# Substitutions in a minibinder against a Cellulomonas anti-sigma factor antagonist

The target was an anti-sigma factor antagonist from Cellulomonas.

Target sequence: MTAQRTTSFTQAVHDRAVVVHAHGELDVSGAPAFRQALQDAVAAGRPQVVVDLAEVTFLDSAGLSVVFGAQRMLPVSQSMVLANVPERMRRMLRLAAVESVVEVHGPGDPQPWLDGS

Starting binder sequence: SSPEEEERREDIEFLIRLFKSLLKLIEEEKGNPENPFFYEGIKLFARIVRRQIIKLEEEEEEEQQ

This is the structural model for those sequences.
Amino acid sequence: MTAQRTTSFTQAVHDRAVVVHAHGELDVSGAPAFRQALQDAVAAGRPQVVVDLAEVTFLDSAGLSVVFGAQRMLPVSQSMVLANVPERMRRMLRLAAVESVVEVHGPGDPQPWLDGS
Amino acid sequence: SSPEEEERREDIEFLIRLFKSLLKLIEEEKGNPENPFFYEGIKLFARIVRRQIIKLEEEEEEEQQ
């Protein structure tokens, strides 16, 4: 018996951002829940949708495709940010040119979306 | 070969695997009318990855000349 995934999402709404705290694996099995979490965050109507990756243990093409899909459906008044990207993932994201589409921040980077909470 | 050349080859191989996985997702989502925005996202990502592969392959060719 293996409790192999525990992909989960929580949401924190701030004045200028909605932060989606992702946990676990963002892959094909977690993609439906991830899509729903991002759709809910977009519907909250804040200027930034921030995906917090601090507790993400695995991220692949399915997970990144959810991010790209959500970015494509954003109103022009909104933008998407990937926050607390673990260093082990940072090279992969840079290589895949993810930073050309969404804003990417590592752990310890400033978090301006929290200003004015 | 140098560490930089080996790293670039590893990067190209990674991007090719990523591209193949995106092509598989495109095929799987093609007939799914309930998620058109995510289908467009997959296609956009695949185009970006393909361009990155081409870019790195061109850089490798230039350095070998």

All structures and binding effects described here were computed, not measured.

Round 1. Binder Lys24 to Arg was paired with Phe45 to Leu. In silico, affinity improved over the starting design. Position 24 had no steady target contact before or after. On the binder's second helix, Phe45 had rested against target Leu64, Ser65, Phe68 and Ala96; Leu45 kept Leu64 and Phe68. Binder Phe38 left target Gly69 and, with binder Ile42, met target Ser65, while binder Asn35 gained a hydrogen bond to target Arg35. The smaller leucine may have let its neighbours settle, but neither substitution was tested alone. Both were carried forward.

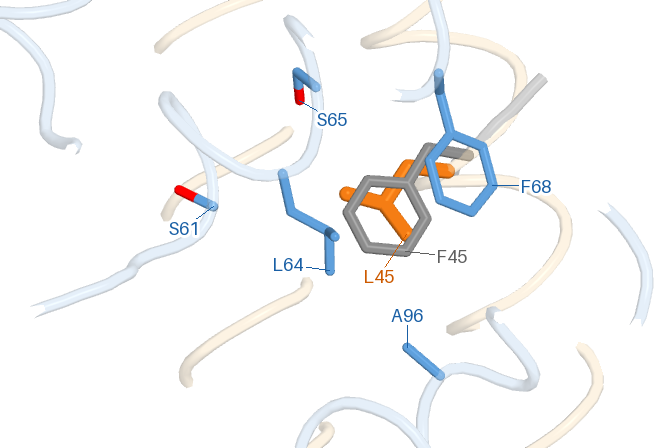
Binder Phe45 to Leu, with the old side chain gray, the new one orange, and target Ser61, Leu64, Ser65, Phe68 and Ala96 blue. Here and below, any dashes link polar atoms that lie close in one sampled model; only those that persist from model to model count as bonds in the text.

Round 2. Following binder Asp11 to Glu, the target was predicted to be bound far worse than by the running best. Asp11, on the first helix, had formed a salt bridge with target Arg91 and lain against target Leu95. The variant could not be placed reliably. Glutamate preserves the charge, so its extra length may have been the difficulty.

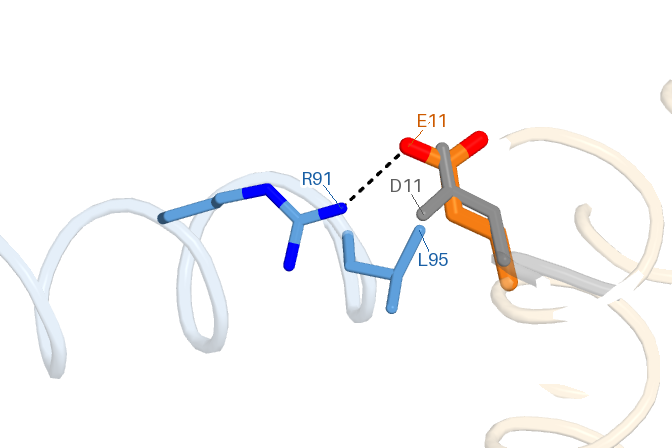
Binder Asp11 to Glu, with target Arg91 and Leu95.

Round 3. With binder Phe38 to Glu, the modelled grip was far looser than before. Phe38, on the second helix, had covered target Ala31, Arg35, Ala62, Ser65 and Val66. Glutamate kept only Arg35 and Val66, forming a salt bridge with the arginine, and binder Leu25 lost target Ala62. The charge pair apparently could not repay the lost aromatic packing.

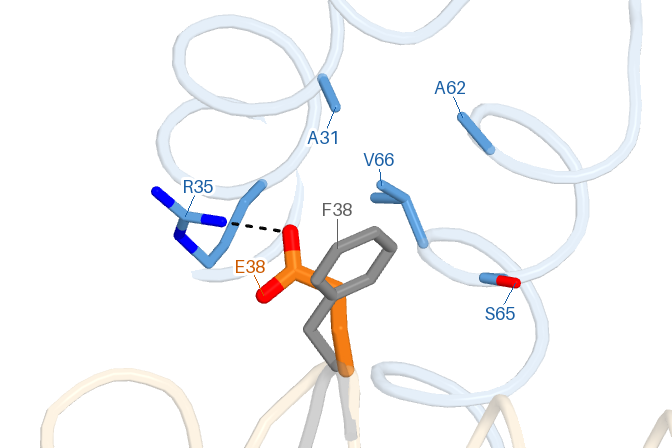
Binder Phe38 to Glu, with target Ala31, Arg35, Ala62, Ser65 and Val66.

Round 4. All told, the binder with Asp11 to Gln was predicted to bind far more weakly than the running best. Neutral glutamine still touched target Leu95 but lost the salt bridge to target Arg91. The binder shifted, separating its Asn35 and Ile42 from their target partners, Arg35 and Ser65. This suggested that the salt bridge helped position the whole binder.

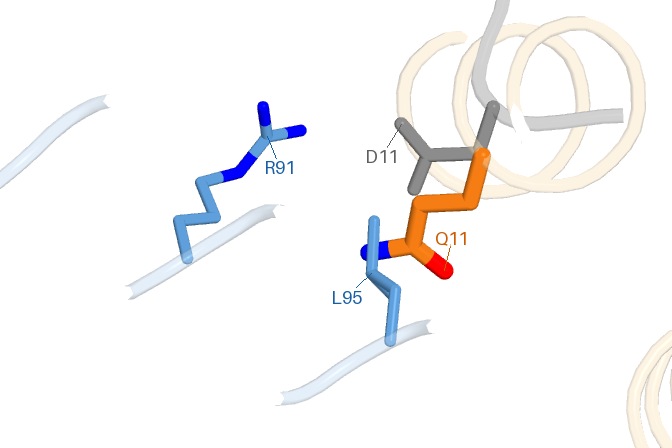
Binder Asp11 to Gln, beside target Arg91 and Leu95.

Round 5. Binder Phe38 to Tyr was assessed, and the computed verdict was strongly beneficial. The ring stayed against target Arg35, Ser65 and Val66, though no longer Ala31 or Ala62. A hydroxyl on an aromatic ring may suit this partly polar patch, but no new hydrogen bond appeared, and the contacts did not explain so large a gain. The variant became the running best.

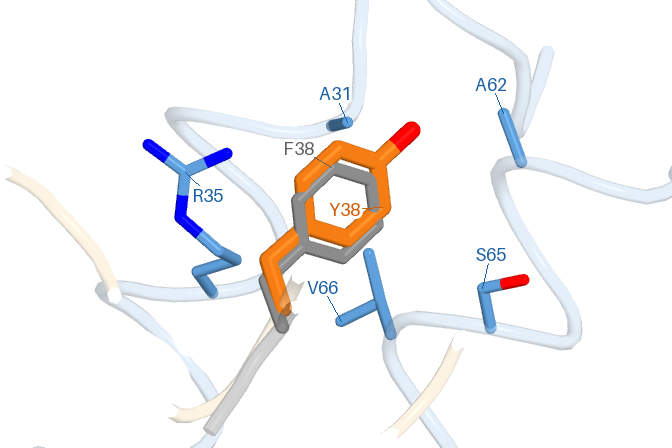
Binder Phe38 to Tyr, with target Ala31, Arg35, Ala62, Ser65 and Val66.

Round 6. Binder Asn35 to Tyr with Gly41 to Asn was, by prediction, a heavy loser against the running best. Position 35, in the loop, traded target Arg35 for Arg72. Position 41, on the second helix, had grazed target Ser65, Phe68 and Gly69, and now grazed Val101. The binder moved, its Phe14 and Leu15 gaining contacts while its Leu22 and Leu25 left the target's Ser61 and Ala62 patch. Added bulk at either position could have displaced it.

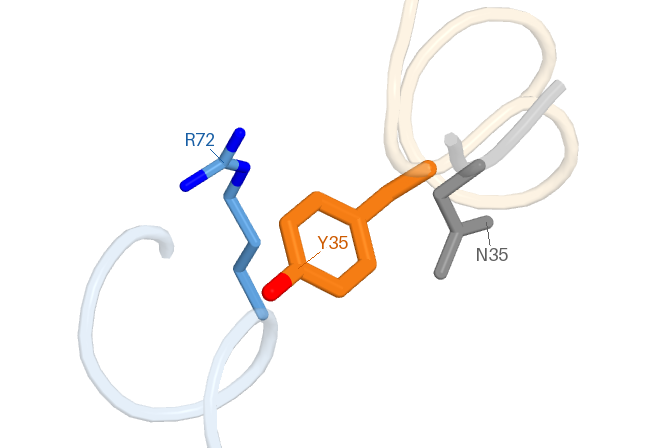
Binder Asn35 to Tyr near target Arg72, with the old binder laid onto the new pose.

Round 7. In silico, binder Leu18 to Met improved affinity over the running best. This first-helix position exchanged target Ser61 for Met92, plausibly a better partner for a flexible, nonpolar side chain. Binder Leu44 gained target Val101 and binder Leu45 gained target Ser61, although that serine lost its hydrogen bond with binder Ser21 and its contact with binder Leu25. The substitution was carried forward.

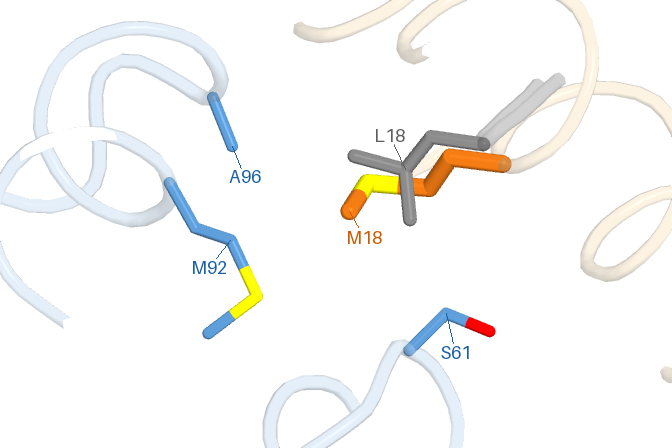
Binder Leu18 to Met, with target Ser61, Met92 and Ala96.

Round 8. Following binder Glu7 to Asp and Asp11 to Arg, the target was expected to be bound worse than by the running best. Both first-helix salt bridges to target Arg91 disappeared, though Arg11 still touched target Leu95. Binder Met18 moved from target Met92 to Ala96, and binder Gln52 lost its hydrogen bond to the target backbone. A shortened acid and a reversed charge could each have contributed.

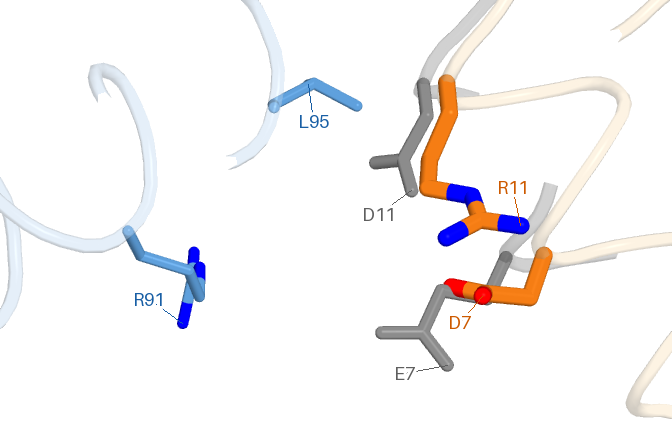
Binder Glu7 to Asp and Asp11 to Arg, with target Arg91 and Leu95.

Round 9. With binder Pro33 to Tyr, the predicted grip was much looser than that of the running best. This loop proline had made no lasting target contact, and the variant had no dependable bound arrangement. Proline restricts the backbone, so it may have held the loop in a useful shape.

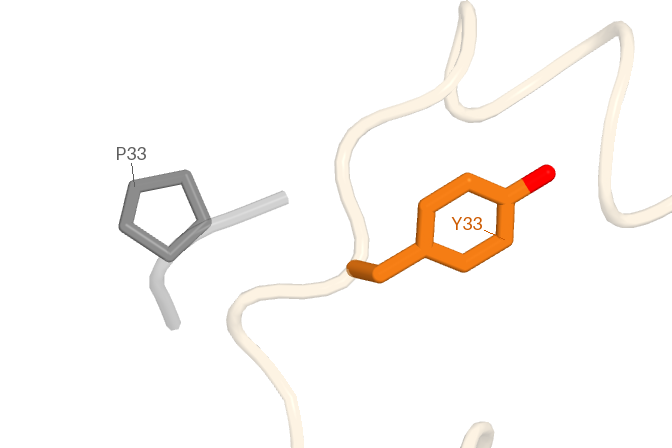
Binder Pro33 to Tyr, laid onto the earlier design's pose, with no target residue near enough to draw.

Round 10. Overall, the binder with Asp11 to Met was computed to bind far more weakly than the running best. Methionine kept target Leu95 but gave up the salt bridge to Arg91. Binder Leu15 gained target Ala96, while binder Met18 and Leu44 lost target Met92 and Val101, respectively. Nonpolar contact seemed no replacement for a short acid here.

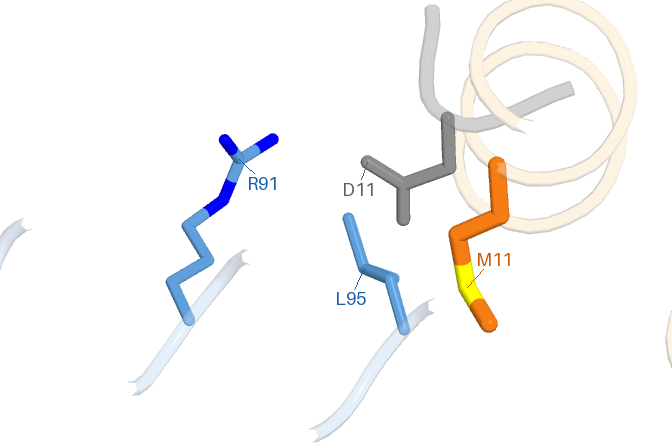
Binder Asp11 to Met, beside target Arg91 and Leu95.

Round 11. For binder Phe37 to Asp, the computed verdict was inconsequential. Early in the second helix, Phe37 had lain on target Gly69 and Met73; aspartate kept only Met73. Binder Arg47 also no longer sat near the like-charged target Arg72, which may have offset the lost packing. The running best was unchanged.

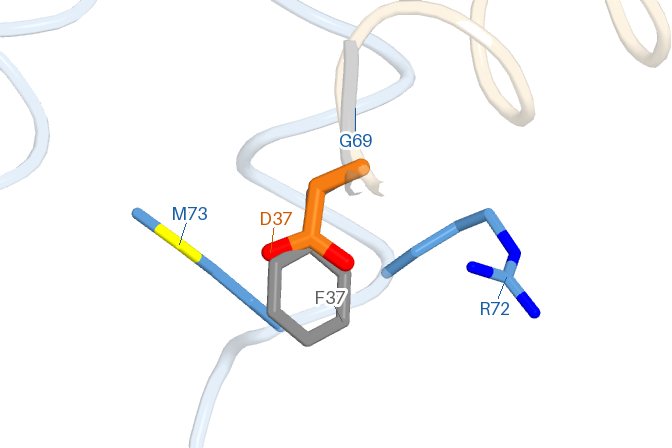
Binder Phe37 to Asp, with target Gly69, Arg72 and Met73.

Round 12. Binder Arg51 to Lys could be called neutral for predicted binding. Neither side chain at this second-helix position engaged the target steadily, and the positive charge was conserved, so the interface probably had little to respond to. Arginine was retained.

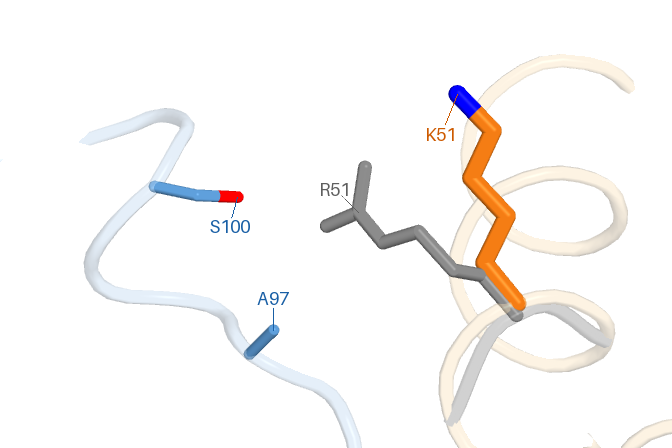
Binder Arg51 to Lys, with target Ala97 and Ser100.

Round 13. In silico, binder Glu34 to Ala left affinity on par with the running best. The loop glutamate had no stable target partner, and alanine merely brushed target Arg35. This acid appeared dispensable, but the substitution was not kept.

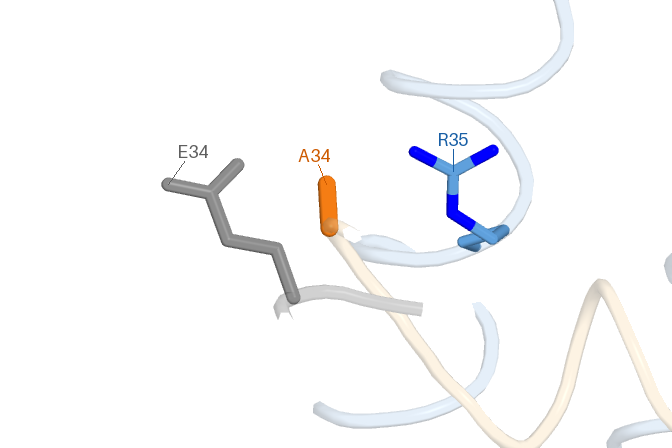
Binder Glu34 to Ala, near target Arg35.

Round 14. Following binder Ile48 to Gln, the target was predicted to be bound about as well as by the running best. From the second helix, glutamine preserved the contact with target Phe68, added Ala97, and hydrogen-bonded to the backbone of target Ala96 and Ala97. Binder Leu44, however, lost target Phe68 and Val101. That loss, or the cost of stripping water from an amide, may have cancelled the gains. Isoleucine stayed.

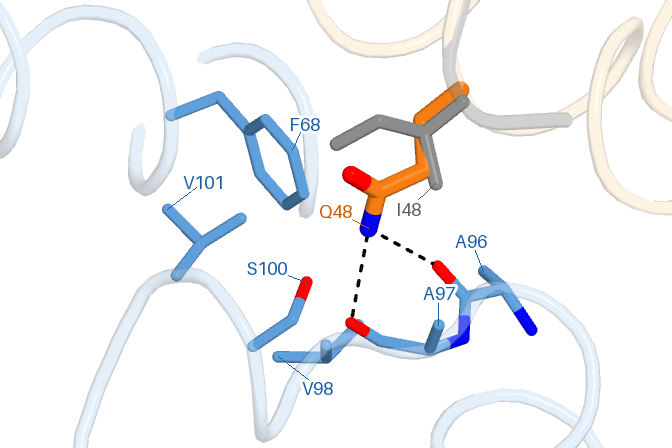
Binder Ile48 to Gln, with target residues including Phe68, Ala96 and Ala97.

Round 15. With binder Phe37 to Trp, the modelled grip was scarcely tighter or looser than before. The larger ring added target Arg35, Gln39 and Ala70 to Gly69 and Met73, while binder Leu44 lost target Val101. Since aspartate had fared similarly, position 37 appeared tolerant of both size and charge. Phenylalanine was retained.

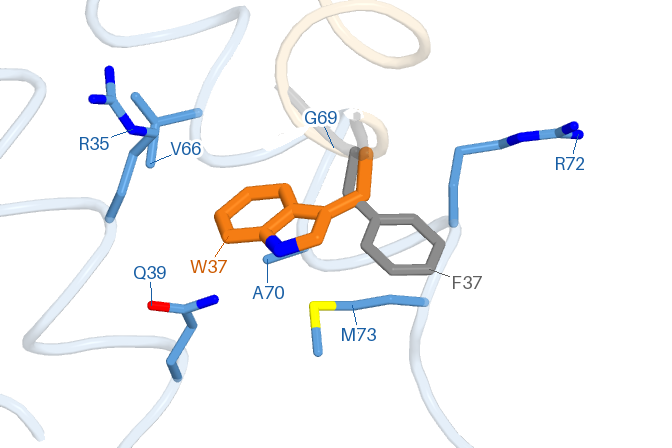
Binder Phe37 to Trp, with target residues including Arg35, Gln39, Gly69, Ala70 and Met73.

Round 16. All told, the binder with Leu44 to Val was expected to bind more weakly than the running best. On the second helix, leucine had spanned target Phe68, Arg72 and Val101; the shorter valine missed Val101. That contact had also vanished in neutral rounds, so valine's poorer fit to a helical backbone may have mattered too.

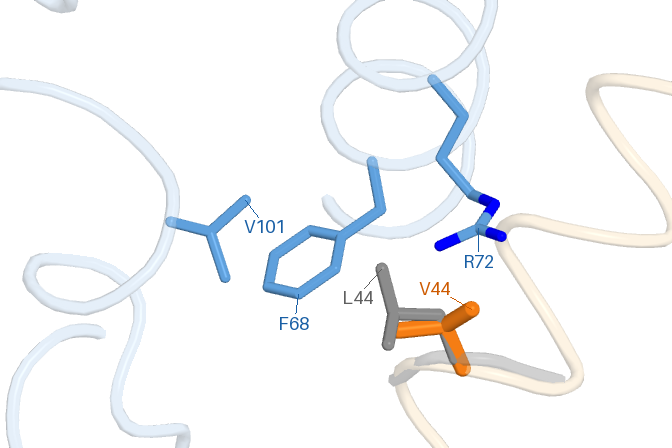
Binder Leu44 to Val, with target Phe68, Arg72 and Val101.

Round 17. Binder Phe19 to Tyr and Asn35 to Ala were assessed together, and the predicted effect was inconsequential. Position 19, on the first helix, had no steady target contact in either form. Ala35 still lay against target Arg35 but lacked asparagine's hydrogen bond, suggesting that this bond contributed little. Neither substitution was kept.

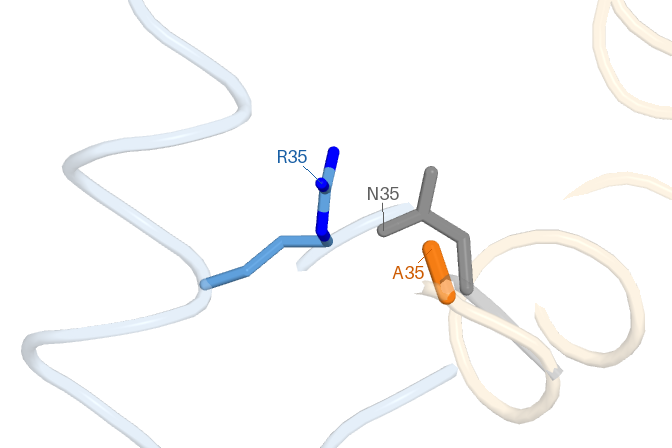
Binder Asn35 to Ala, beside target Arg35.

Round 18. Binder Ile42 to Asn was a loser for predicted binding, falling far below the running best. Isoleucine had rested on target Ser65 from the second helix, and the variant could not be docked with confidence. A polar side chain may have disturbed that contact or the binder's own fold.

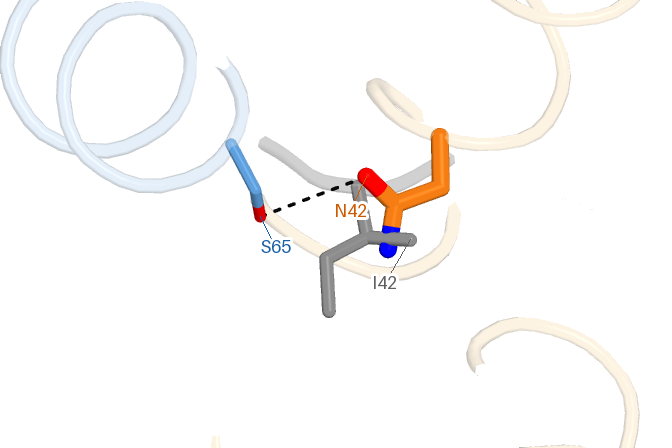
Binder Ile42 to Asn, with target Ser65.

The best design overall came from round 7 and carried Lys24 to Arg, Phe45 to Leu, Phe38 to Tyr and Leu18 to Met. It was predicted to bind far better than the starting design, with a confidently modelled interface.

Final binder sequence: SSPEEEERREDIEFLIRMFKSLLRLIEEEKGNPENPFYYEGIKLLARIVRRQIIKLEEEEEEEQQ

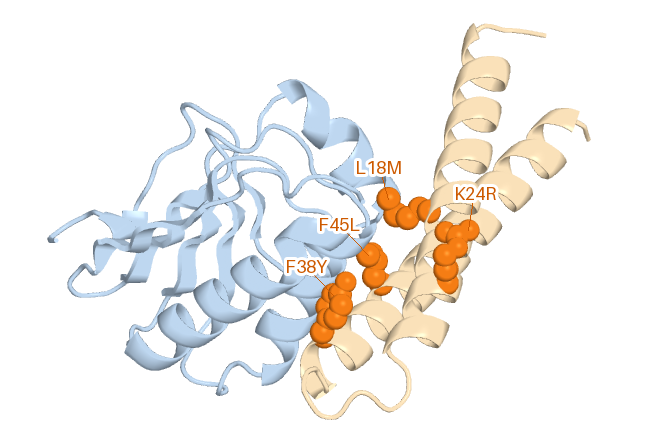
The final complex, with the target pale blue, the binder pale orange, and side chains that differ from the start as orange spheres.

On the binder's first helix, the predictions favored acids at positions 7 and 11 facing target Arg91, specifically aspartate at 11. Beside them, nonpolar binder Phe14, Leu15 and Met18 covered target Met92 and Leu95. On the second helix, they favored Tyr38 against target Arg35, Ser65 and Val66, Ile42 against target Ser65, and leucines at 44 and 45 around target Phe68, although Leu45 was never tested alone. Binder positions 34, 37, 48 and 51 tolerated the substitutions tried, and extra contacts there brought no predicted gain. The changes to avoid in the binder were replacing Asp11, putting an acid at 38 or a polar residue at 42, shortening Leu44, exchanging Pro33 for a bulky ring, and enlarging positions 35 and 41 together.